# Nanobody designs against an Oxalobacteraceae BFN domain-containing protein

Target sequence (possibly one domain of the protein): MSYSIQSIVALRGVFPCELPDALEVVELKGGVEMIPLGTIAREFHGIPFLPLTDEGDVELPSALTQLCTQIAMRGDFAYIEAEVFGGAGTQAYVLFSGGKAGSPIVANDAINYALQLLGVRTGKDSDEFESVGLGRHRETDSWLTHSPSIQIIEP

Starting nanobody, numbered sequentially along the chain: EVQLVESGGGLVQPGGSLRLSCAASGYTFSLYTMGWYRQAPGKGREFVAAIDTDGDTYYADSVKGRFTISRDNSKNTVYLQMNSLRAEDTAVYYCAAWRSDSINPSYWGQGTQVTVSS

Backbone model:
């Protein structure tokens, strides 16, 4: 029982139609969308693997901040990551509001918190992570099982 | 609804053994990954062990080779066999449950004290 994610998340309508190369939008439940930062996206944009979940107070790498701020987002969004094995490991988020990154938050419930801040509401029997279906795949690249952007990236 | 009740804690000498049990009530036991956390005085709660719905087990590095988690779905019970106990294992041990499609525990027990002292 393991889980690994590195992604941008927002409510539907926030991501622009045109995105930087090697990025694509994936639909979640509850009117939420994600841009998974899988292996291809990270190589293309120079993004480190899971930078926040190694040590607590790590600042967001400049390549990731630059990517997130150059996208013409139409509202608030969050960068999220997690690496969890059984009950061990941790989660992190960075909220972007008004085009500016907030301080990174590293906590065991960070993804639920990020989703709450973006306006996700839950019923009685699920948390925010469950309600948007982030458990449908357990590794970032699995959200991108076929890679239509590979043709764009290849020489 | 899930209720979790731990038992089996107590005082034990270094090198000794204890077996913790957690009895769960509710219709959904087979849908939950079950596990144990512990909290020593003045410290945060830390993961100890988990066993998922397929029977795969996970251990914190500090307990590997000494602790064994198991489950009996017919009794809605999860066990933690603790061998070669050390003073640093002294803590309140909590039973936890979470759904297989989640990464955070949904339910917690009340805890049982384990004290390892001469």
């Amino acid at each position: 029982m393991s889980y690994s994610i590195q992604s941008i998340v927002a409510l539907r309508g926030v991501f622009p139609c045109e995105l930087p190369d090697a990025l694509e939008v994936v639909e979640l439940k509850g009117g939420v969308e994600m841009i998974p930062l899988g292996t291809i996206a990270r190589e293309f944009h120079g993004i480190p693997f899971l930078p926040l979940t190694d040590e607590g107070d790590v600042e967001l790498p400049s390549a990731l901040t630059q990517l997130c701020t150059q996208i013409a987002m139409r509202g608030d969004f969050a960068y999220i990551e997690a690496e969890v094995f059984g009950g061990a490991g941790t989660q992190a988020y960075v909220l972007f509001s008004g085009g500016k990154a907030g301080s990174p938050i590293v906590a065991n419930d960070a993804i639920n918190y990020a989703l709450q801040l973006l306006g996700v509401r839950t019923g009685k029997d699920s948390d925010e992570f469950e309600s948007v279906g982030l458990g449908r795949h357990r590794e970032t690249d699995s959200w991108l099982t076929h890679s239509p952007s590979i043709q764009i990236i290849e020489p | 609804e899930v209720q979790l009740v731990e038992s089996g804690g107590g005082l034990v000498q270094p090198g000794g053994s204890l077996r913790l049990s957690c009895a769960a009530s509710g219709y959904t036991f087979s849908l939950y990954t079950m596990g144990w956390y512990r909290q020593a005085p003045g410290k945060g709660r830390e993961f100890v062990a988990a066993i998922d719905t397929d029977g795969d087990t996970y251990y914190a590095d500090s307990v590997k080779g000494r602790f064994t988690i198991s489950r009996d779905n017919s009794k809605n019970t999860v066990y933690l066999q603790m061998n070669s106990l050390r003073a640093e294992d002294t803590a309140v041990y909590y039973c936890a449950a979470w759904r297989s499609d989640s990464i955070n525990p949904s339910y917690w027990g009340q805890g049982t004290q384990v004290t390892v002292s001469s």

All structures and effects on binding here are a model's predictions, and none was measured.

## The target's N-terminus

The model said that D52Q, in the binder's CDR2, weakened the interface. Asp52 had only grazed the target's Met1, and the longer, neutral Gln52 added just a light touch on target Gly86. These contacts did not explain the loss. The starting nanobody remained the baseline.

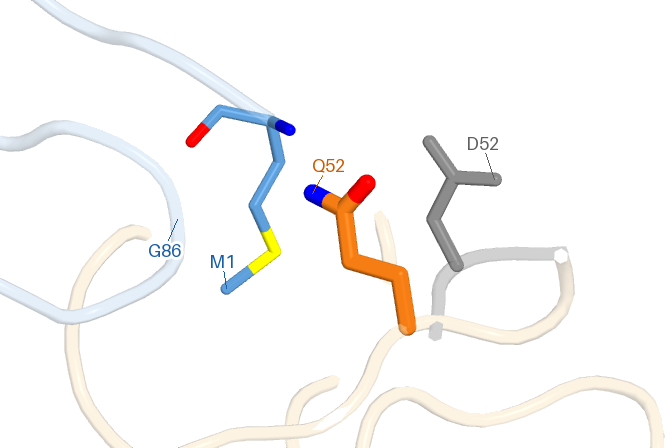
D52Q beside target Met1 and Gly86, with the old side chain in gray, the new one in orange and target residues in blue. Dashes in these pictures mark polar contacts in a single prediction; some don't hold up in repeat predictions, and the text doesn't count them.

With T33I and D52E introduced, predicted affinity fell. The binder's Thr33, in CDR1, had rested against target Met1, with Asp52 at the edge of the same residue. The model could not place the variant reliably. Both replacements were larger and may have crowded Met1, but their effects could not be separated.

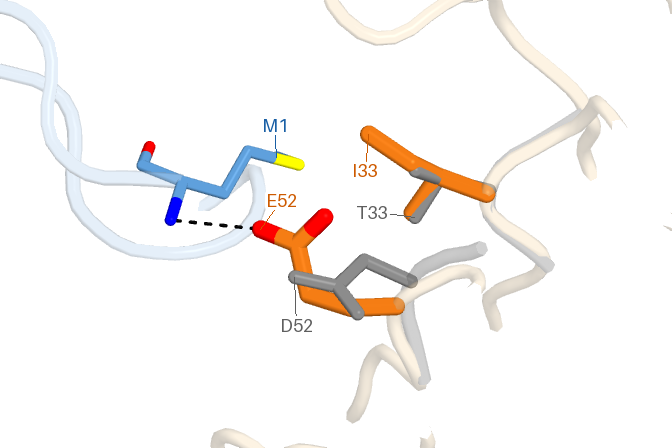
D52E and T33I near target Met1.

## CDR3 and the surface around Glu130

For this binder, S102A was predicted to help binding. Ser102, in CDR3, had hydrogen-bonded to target Glu130 and lain against it, whereas Ala102 kept only the packing. Binder Arg99 now also packed against Glu130, while binder Ser100 lost its backbone hydrogen bond to target Arg138. Removing the hydroxyl may have let the loop settle more favorably around the glutamate. This design became the baseline.

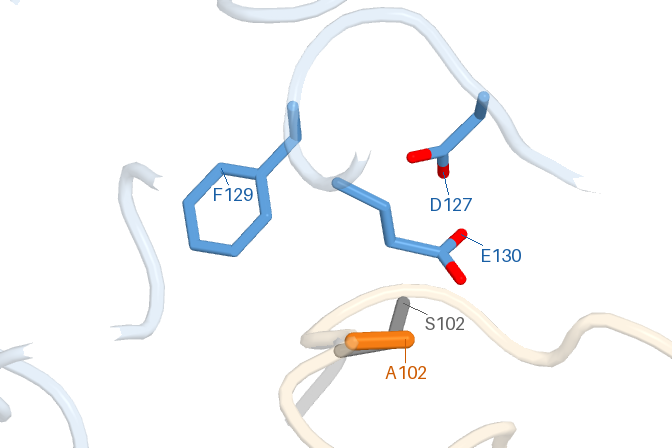
S102A with target Asp127, Phe129 and Glu130.

Between the baseline and the design carrying T33L, R99S and D101N, the better predicted binder was the baseline, by far. The binder's Arg99 had formed a salt bridge with target Glu130, hydrogen-bonded to the backbone of Asp125 and packed against Ser126. Binder Asp101 had rested on target Gly135. No dependable complex emerged for the variant. Serine lacks arginine's reach and charge, making R99S a plausible cause, although the other substitutions could have contributed.

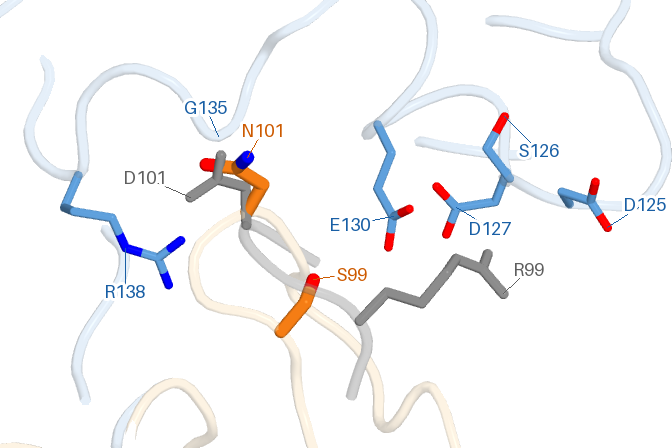
R99S and D101N with target Asp125, Ser126, Glu130 and Gly135.

The design with R99N, A102M and I103Y was a much weaker predicted binder than the baseline, and its position on the target was uncertain. It removed the charge facing target Glu130 and enlarged the small residue beside that glutamate. It also put a bulky, partly polar ring in place of binder Ile103, which had packed against target Tyr3, Gln91 and Phe129. Any of these could have disrupted the fit of CDR3.

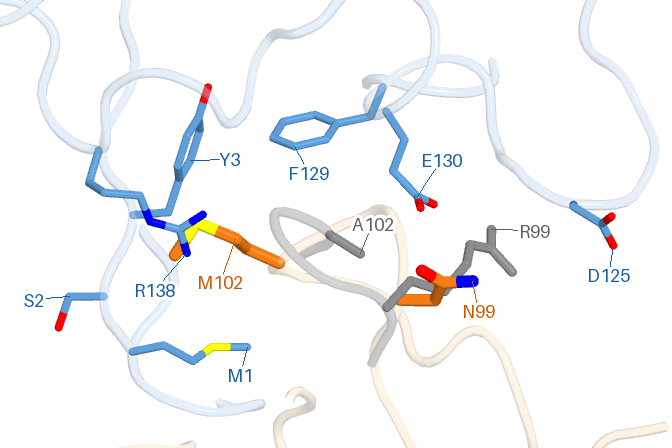
R99N and A102M, laid onto the earlier design's pose, near target Asp125, Phe129 and Glu130.

## The Met1–Gly86 patch and the Glu130 patch

According to the model, Y58H, R99Y and D101N together greatly weakened the interface. The binder's Tyr58, in CDR2, had hydrogen-bonded to the backbone of target Met1 and packed against Met1 and Gly86. Histidine may have been too short to do the same, and a tyrosine at binder position 99 could not form the salt bridge. With both patches altered, the model found no convincing binding mode.

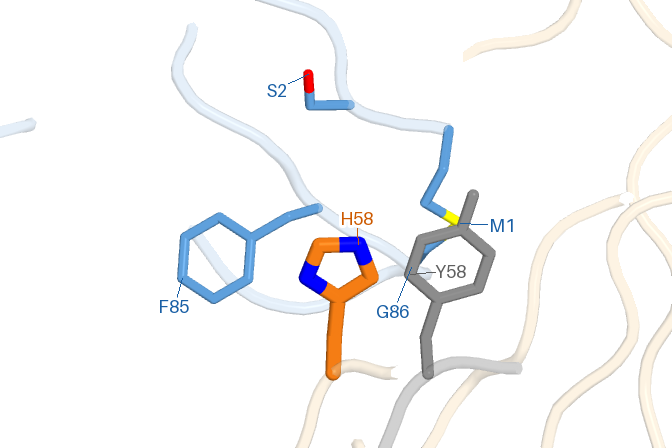
Y58H with target Met1, Ser2, Phe85 and Gly86.

Once D52A, Y58S and R99I were introduced, computed affinity dropped sharply, and the nanobody could not be placed with confidence. Serine kept a hydroxyl at binder position 58 but lacked the ring that had carried it out to target Met1. Isoleucine offered no charge to target Glu130. These losses seemed more serious than trimming the peripheral Asp52 of the binder, though this design could not show that.

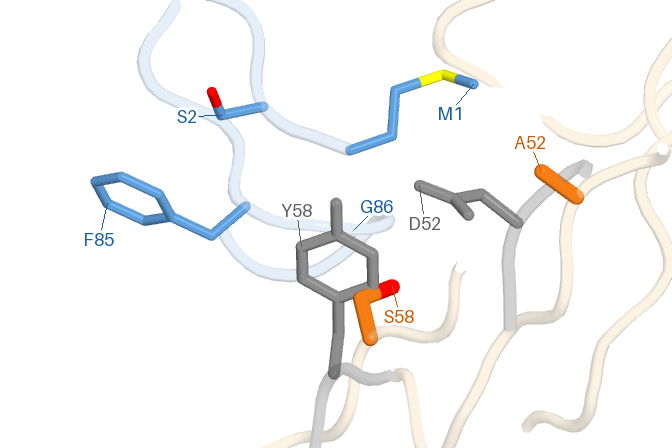
Y58S and D52A near target Met1, Phe85 and Gly86.

## CDR1 and the CDR3 residues facing Gln91

The combination of T33Y, R99N and N104A was expected to hinder binding severely. The binder's Asn104 had hydrogen-bonded to target Gln91, which an alanine side chain cannot do. The design also gave up the Arg99 salt bridge and put a large ring at the binder position facing target Met1. No reliable complex was predicted, and the cause could not be narrowed to one substitution.

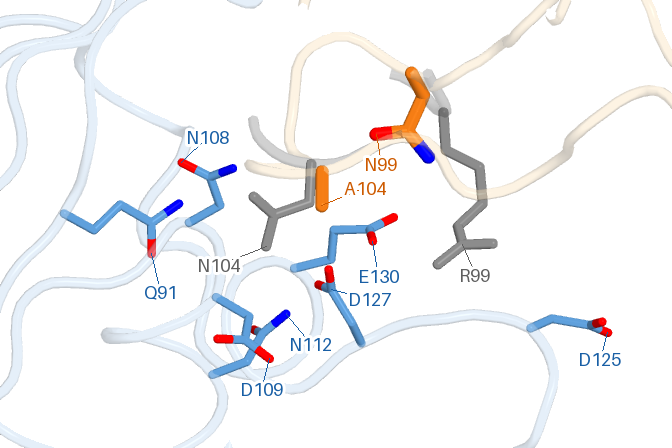
R99N and N104A, laid onto the earlier design's pose, near target Gln91, Asn108, Asp125 and Glu130.

Of the baseline and the M34E design, the model strongly preferred the baseline. The binder's Met34, in CDR1, had made no consistent contact with the target, yet the variant had no well-defined binding mode. This residue usually points into a nanobody's hydrophobic core, so a charge there probably disturbed the fold that supports the loops.

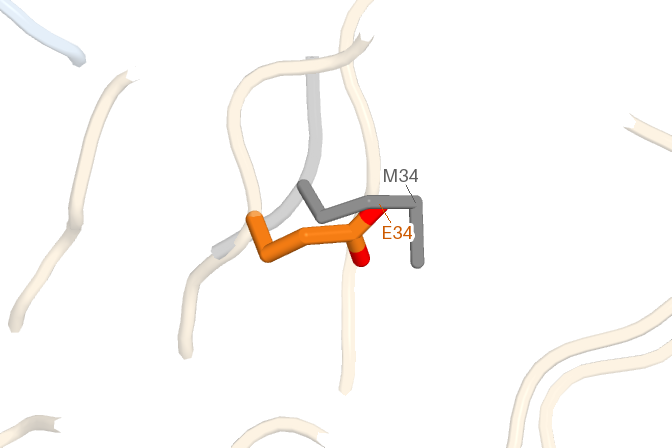
M34E, with no target residue close enough to be drawn.

The design with S100M and N104Y was predicted to bind far more weakly than the baseline. Binder Ser100 had only brushed target Glu130, while Asn104 had supplied the hydrogen bond to target Gln91. The model could not settle on a complex. Two much larger side chains may have reshaped CDR3, or tyrosine may have been a poor stand-in for the compact amide.

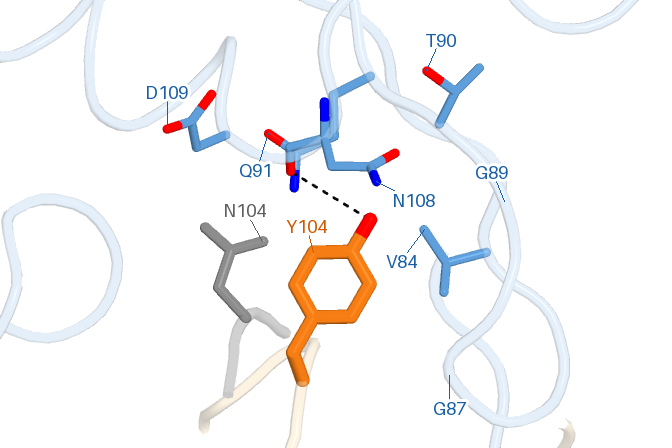
N104Y with target Gly87, Gln91, Asn108 and Asp109.

The model indicated that T33S, D101S and I103Y badly weakened the interface, leaving the nanobody's placement in doubt. The serines shortened the binder side chains that had met target Met1 and Gly135. I103Y had now appeared in two unfavorable designs, suggesting that the patch at target Tyr3 and Phe129 suited a compact aliphatic side chain, but it was never tested alone.

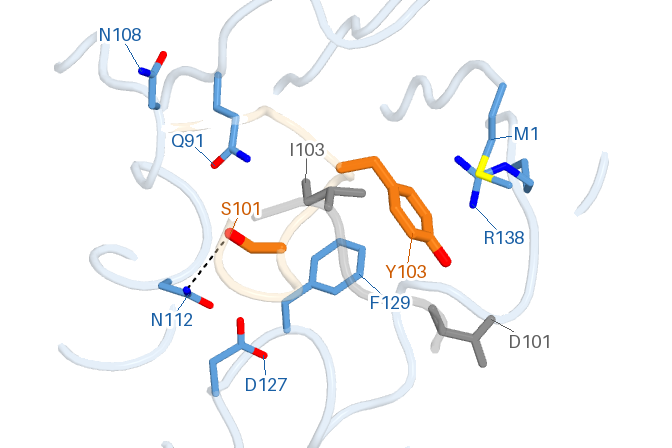
I103Y and D101S near target Gln91, Phe129 and Arg138.

## The Gly86 loop and the tip of CDR3

With A50S and S100N in place, predicted affinity rose. The binder's Ala50, in CDR2, had no regular contact with the target, but Ser50 hydrogen-bonded to the backbone of target Gly86. Binder Asn100 lost the faint contact that serine had made with Glu130, and Tyr58 stopped packing against Met1 while keeping its hydrogen bond. A small hydroxyl suits an exposed glycine backbone, so A50S was the likelier contributor, although it was not isolated. Both substitutions entered the baseline.

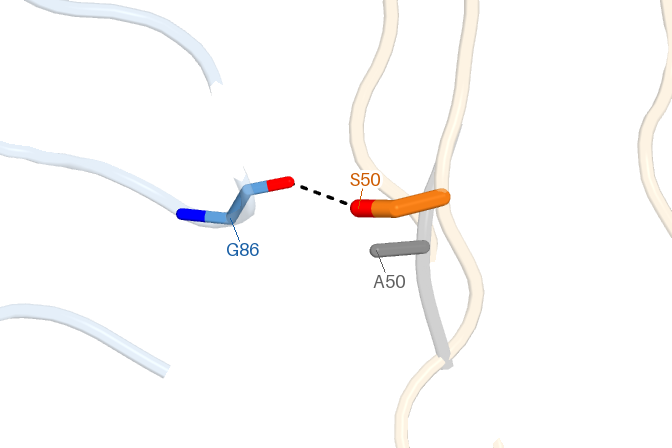
A50S beside target Gly86.

A102R was computed to hinder binding. Where binder Ala102 had simply rested on target Glu130, Arg102 formed salt bridges with Asp127 and Glu130, hydrogen-bonded to the Asp125 backbone and packed against Ser126. Binder Asn100 also gained contacts with target Met1 and Arg138. However, Arg99 lost its own bonds to Asp125 and Glu130, and the binder's framework residue Phe47 came away from target Gly86. The new arginine apparently competed for partners that Arg99 had already engaged. Ala102 was retained.

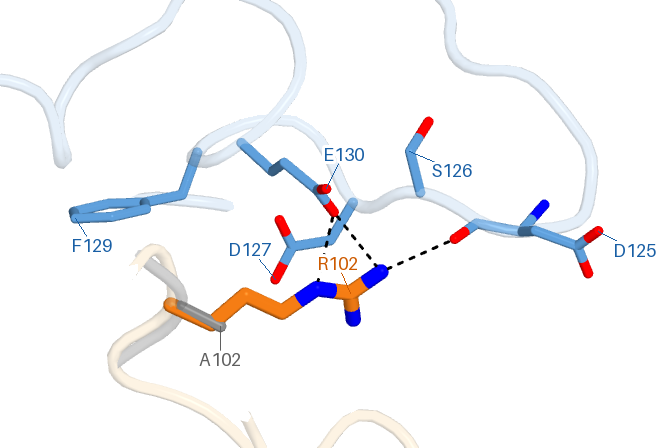
A102R with target Asp125, Ser126, Asp127 and Glu130.

## Contacts with Met1, Gln91 and Glu130

Comparing the baseline with the design carrying T33N, Y58L and N104T, the model favored the baseline by a wide margin and gave no trustworthy complex for the variant. Binder Thr33 had by then been only in light contact with target Met1. Leucine could not make the hydrogen bond from binder position 58 to Met1, and threonine at 104 may have been too short to reach target Gln91.

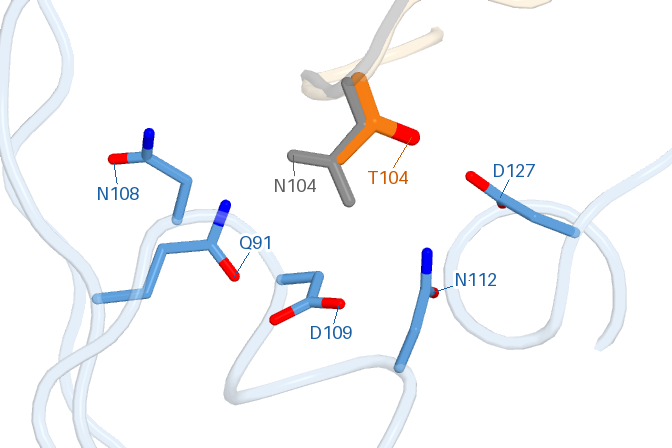
N104T, laid onto the earlier design's pose, near target Gln91, Asn108 and Asp109.

The design with Y58G and A102S was a far weaker binder than the baseline in the prediction. Binder Gly58 made no lasting contact, forfeiting tyrosine's hydrogen bond to target Met1 and its packing against Gly86. Ser102 restored the hydrogen bond to target Glu130, but serine had already fared worse than alanine there. Both substitutions probably hurt, with the missing ring perhaps explaining the size of the drop.

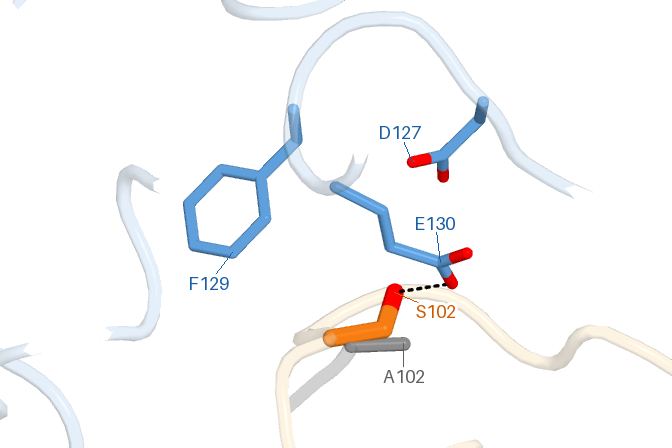
A102S with target Asp127, Phe129 and Glu130.

The model said that T33N, N100P and D101N together strengthened the interface. Binder Asn33 packed against target Met1, which threonine had only grazed, and Tyr58 regained its packing there. Pro100 brushed target Glu130, where asparagine had made no steady contact. Asn101 traded aspartate's packing on target Gly135 for light contacts with Phe129, Glu130 and Gly135.

Proline may have stiffened CDR3, and removing a negative charge may have eased its approach to an acidic surface, but no substitution could be credited alone. T33N and D101N had both appeared in unfavorable designs, which showed how companion substitutions can mask a tolerated one. All three were carried forward.

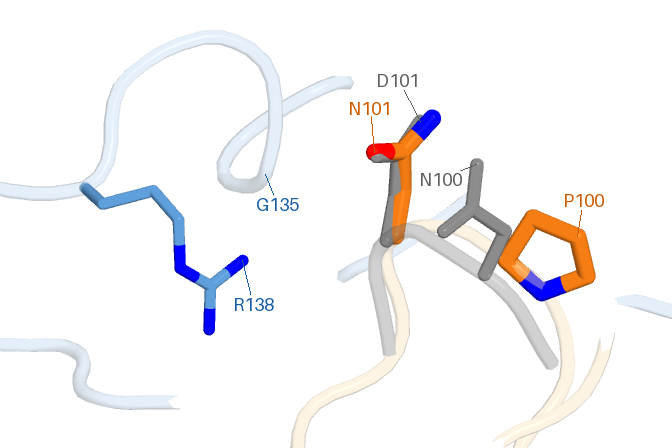
D101N and N100P near target Gly135 and Arg138.

When N104F and S106Q were introduced, predicted affinity fell steeply. Binder Asn104 had hydrogen-bonded to target Gln91 and the backbone of Asn108, whereas Phe104 could only lie against Gln91. Binder Gln106, like the serine before it, just skimmed target Glu130, and Ala102 lost its packing on that residue. The loss of the amide's hydrogen bonds was the likeliest explanation. The baseline was unchanged.

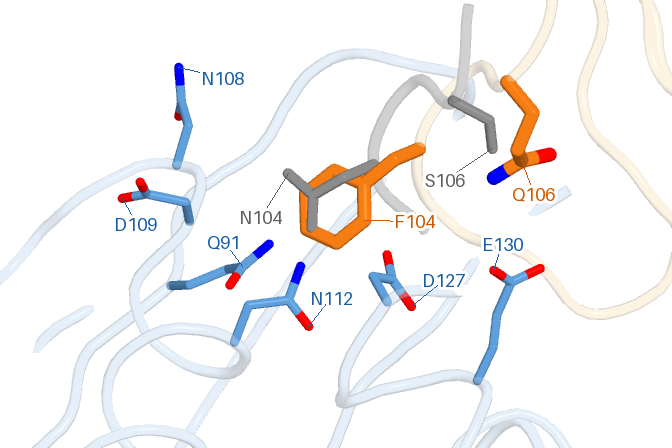
N104F and S106Q with target Gln91, Asn108 and Glu130.

## The whole interface

The best design carried T33N, A50S, N100P, D101N and S102A. It was predicted to bind far better than the starting nanobody, with a confidently modelled interface.

Final sequence: EVQLVESGGGLVQPGGSLRLSCAASGYTFSLYNMGWYRQAPGKGREFVASIDTDGDTYYADSVKGRFTISRDNSKNTVYLQMNSLRAEDTAVYYCAAWRPNAINPSYWGQGTQVTVSS

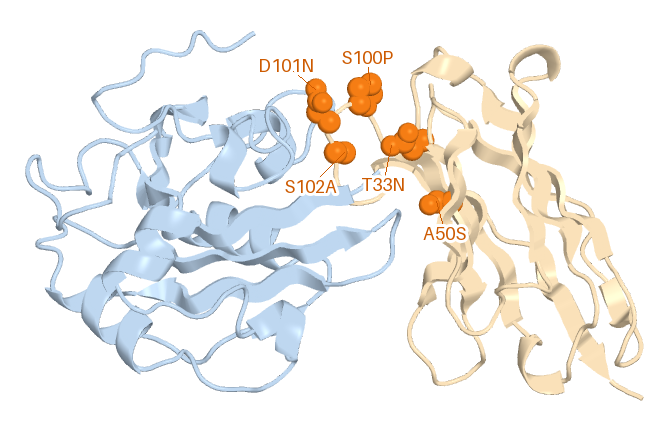
The final complex, with the target in pale blue, the binder in pale orange and side chains that differ from the start as orange spheres.

At the target's N-terminus and glycine-rich loop, the predictions favored aromatic packing and hydrogen bonds to the backbone. Binder Tyr58 bonded to Met1 and packed against Met1, Phe85 and Gly86. Binder Phe47 covered target Gly86 to Ala88, while Trp98 and the modestly sized Asn33 lay against Met1. Ser50 also suited this region, though its bond to Gly86 was not among the final design's main contacts.

In CDR3, the predictions favored Arg99 reaching target Asp125 and Glu130, with a small Ala102 alongside and proline and neutral asparagine between them. They also favored the aliphatic Ile103 against target Tyr3 and Phe129, and the Asn104 amide bonding to target Gln91 and Asn108.

Every design that replaced binder Tyr58, Arg99, Ile103 or Asn104 was predicted to be much worse, although each also carried other substitutions. The predictions further argued against a competing arginine at binder position 102, a glutamine at 52, large hydrophobic side chains at 33 (seen only in combinations) and a charge in place of Met34.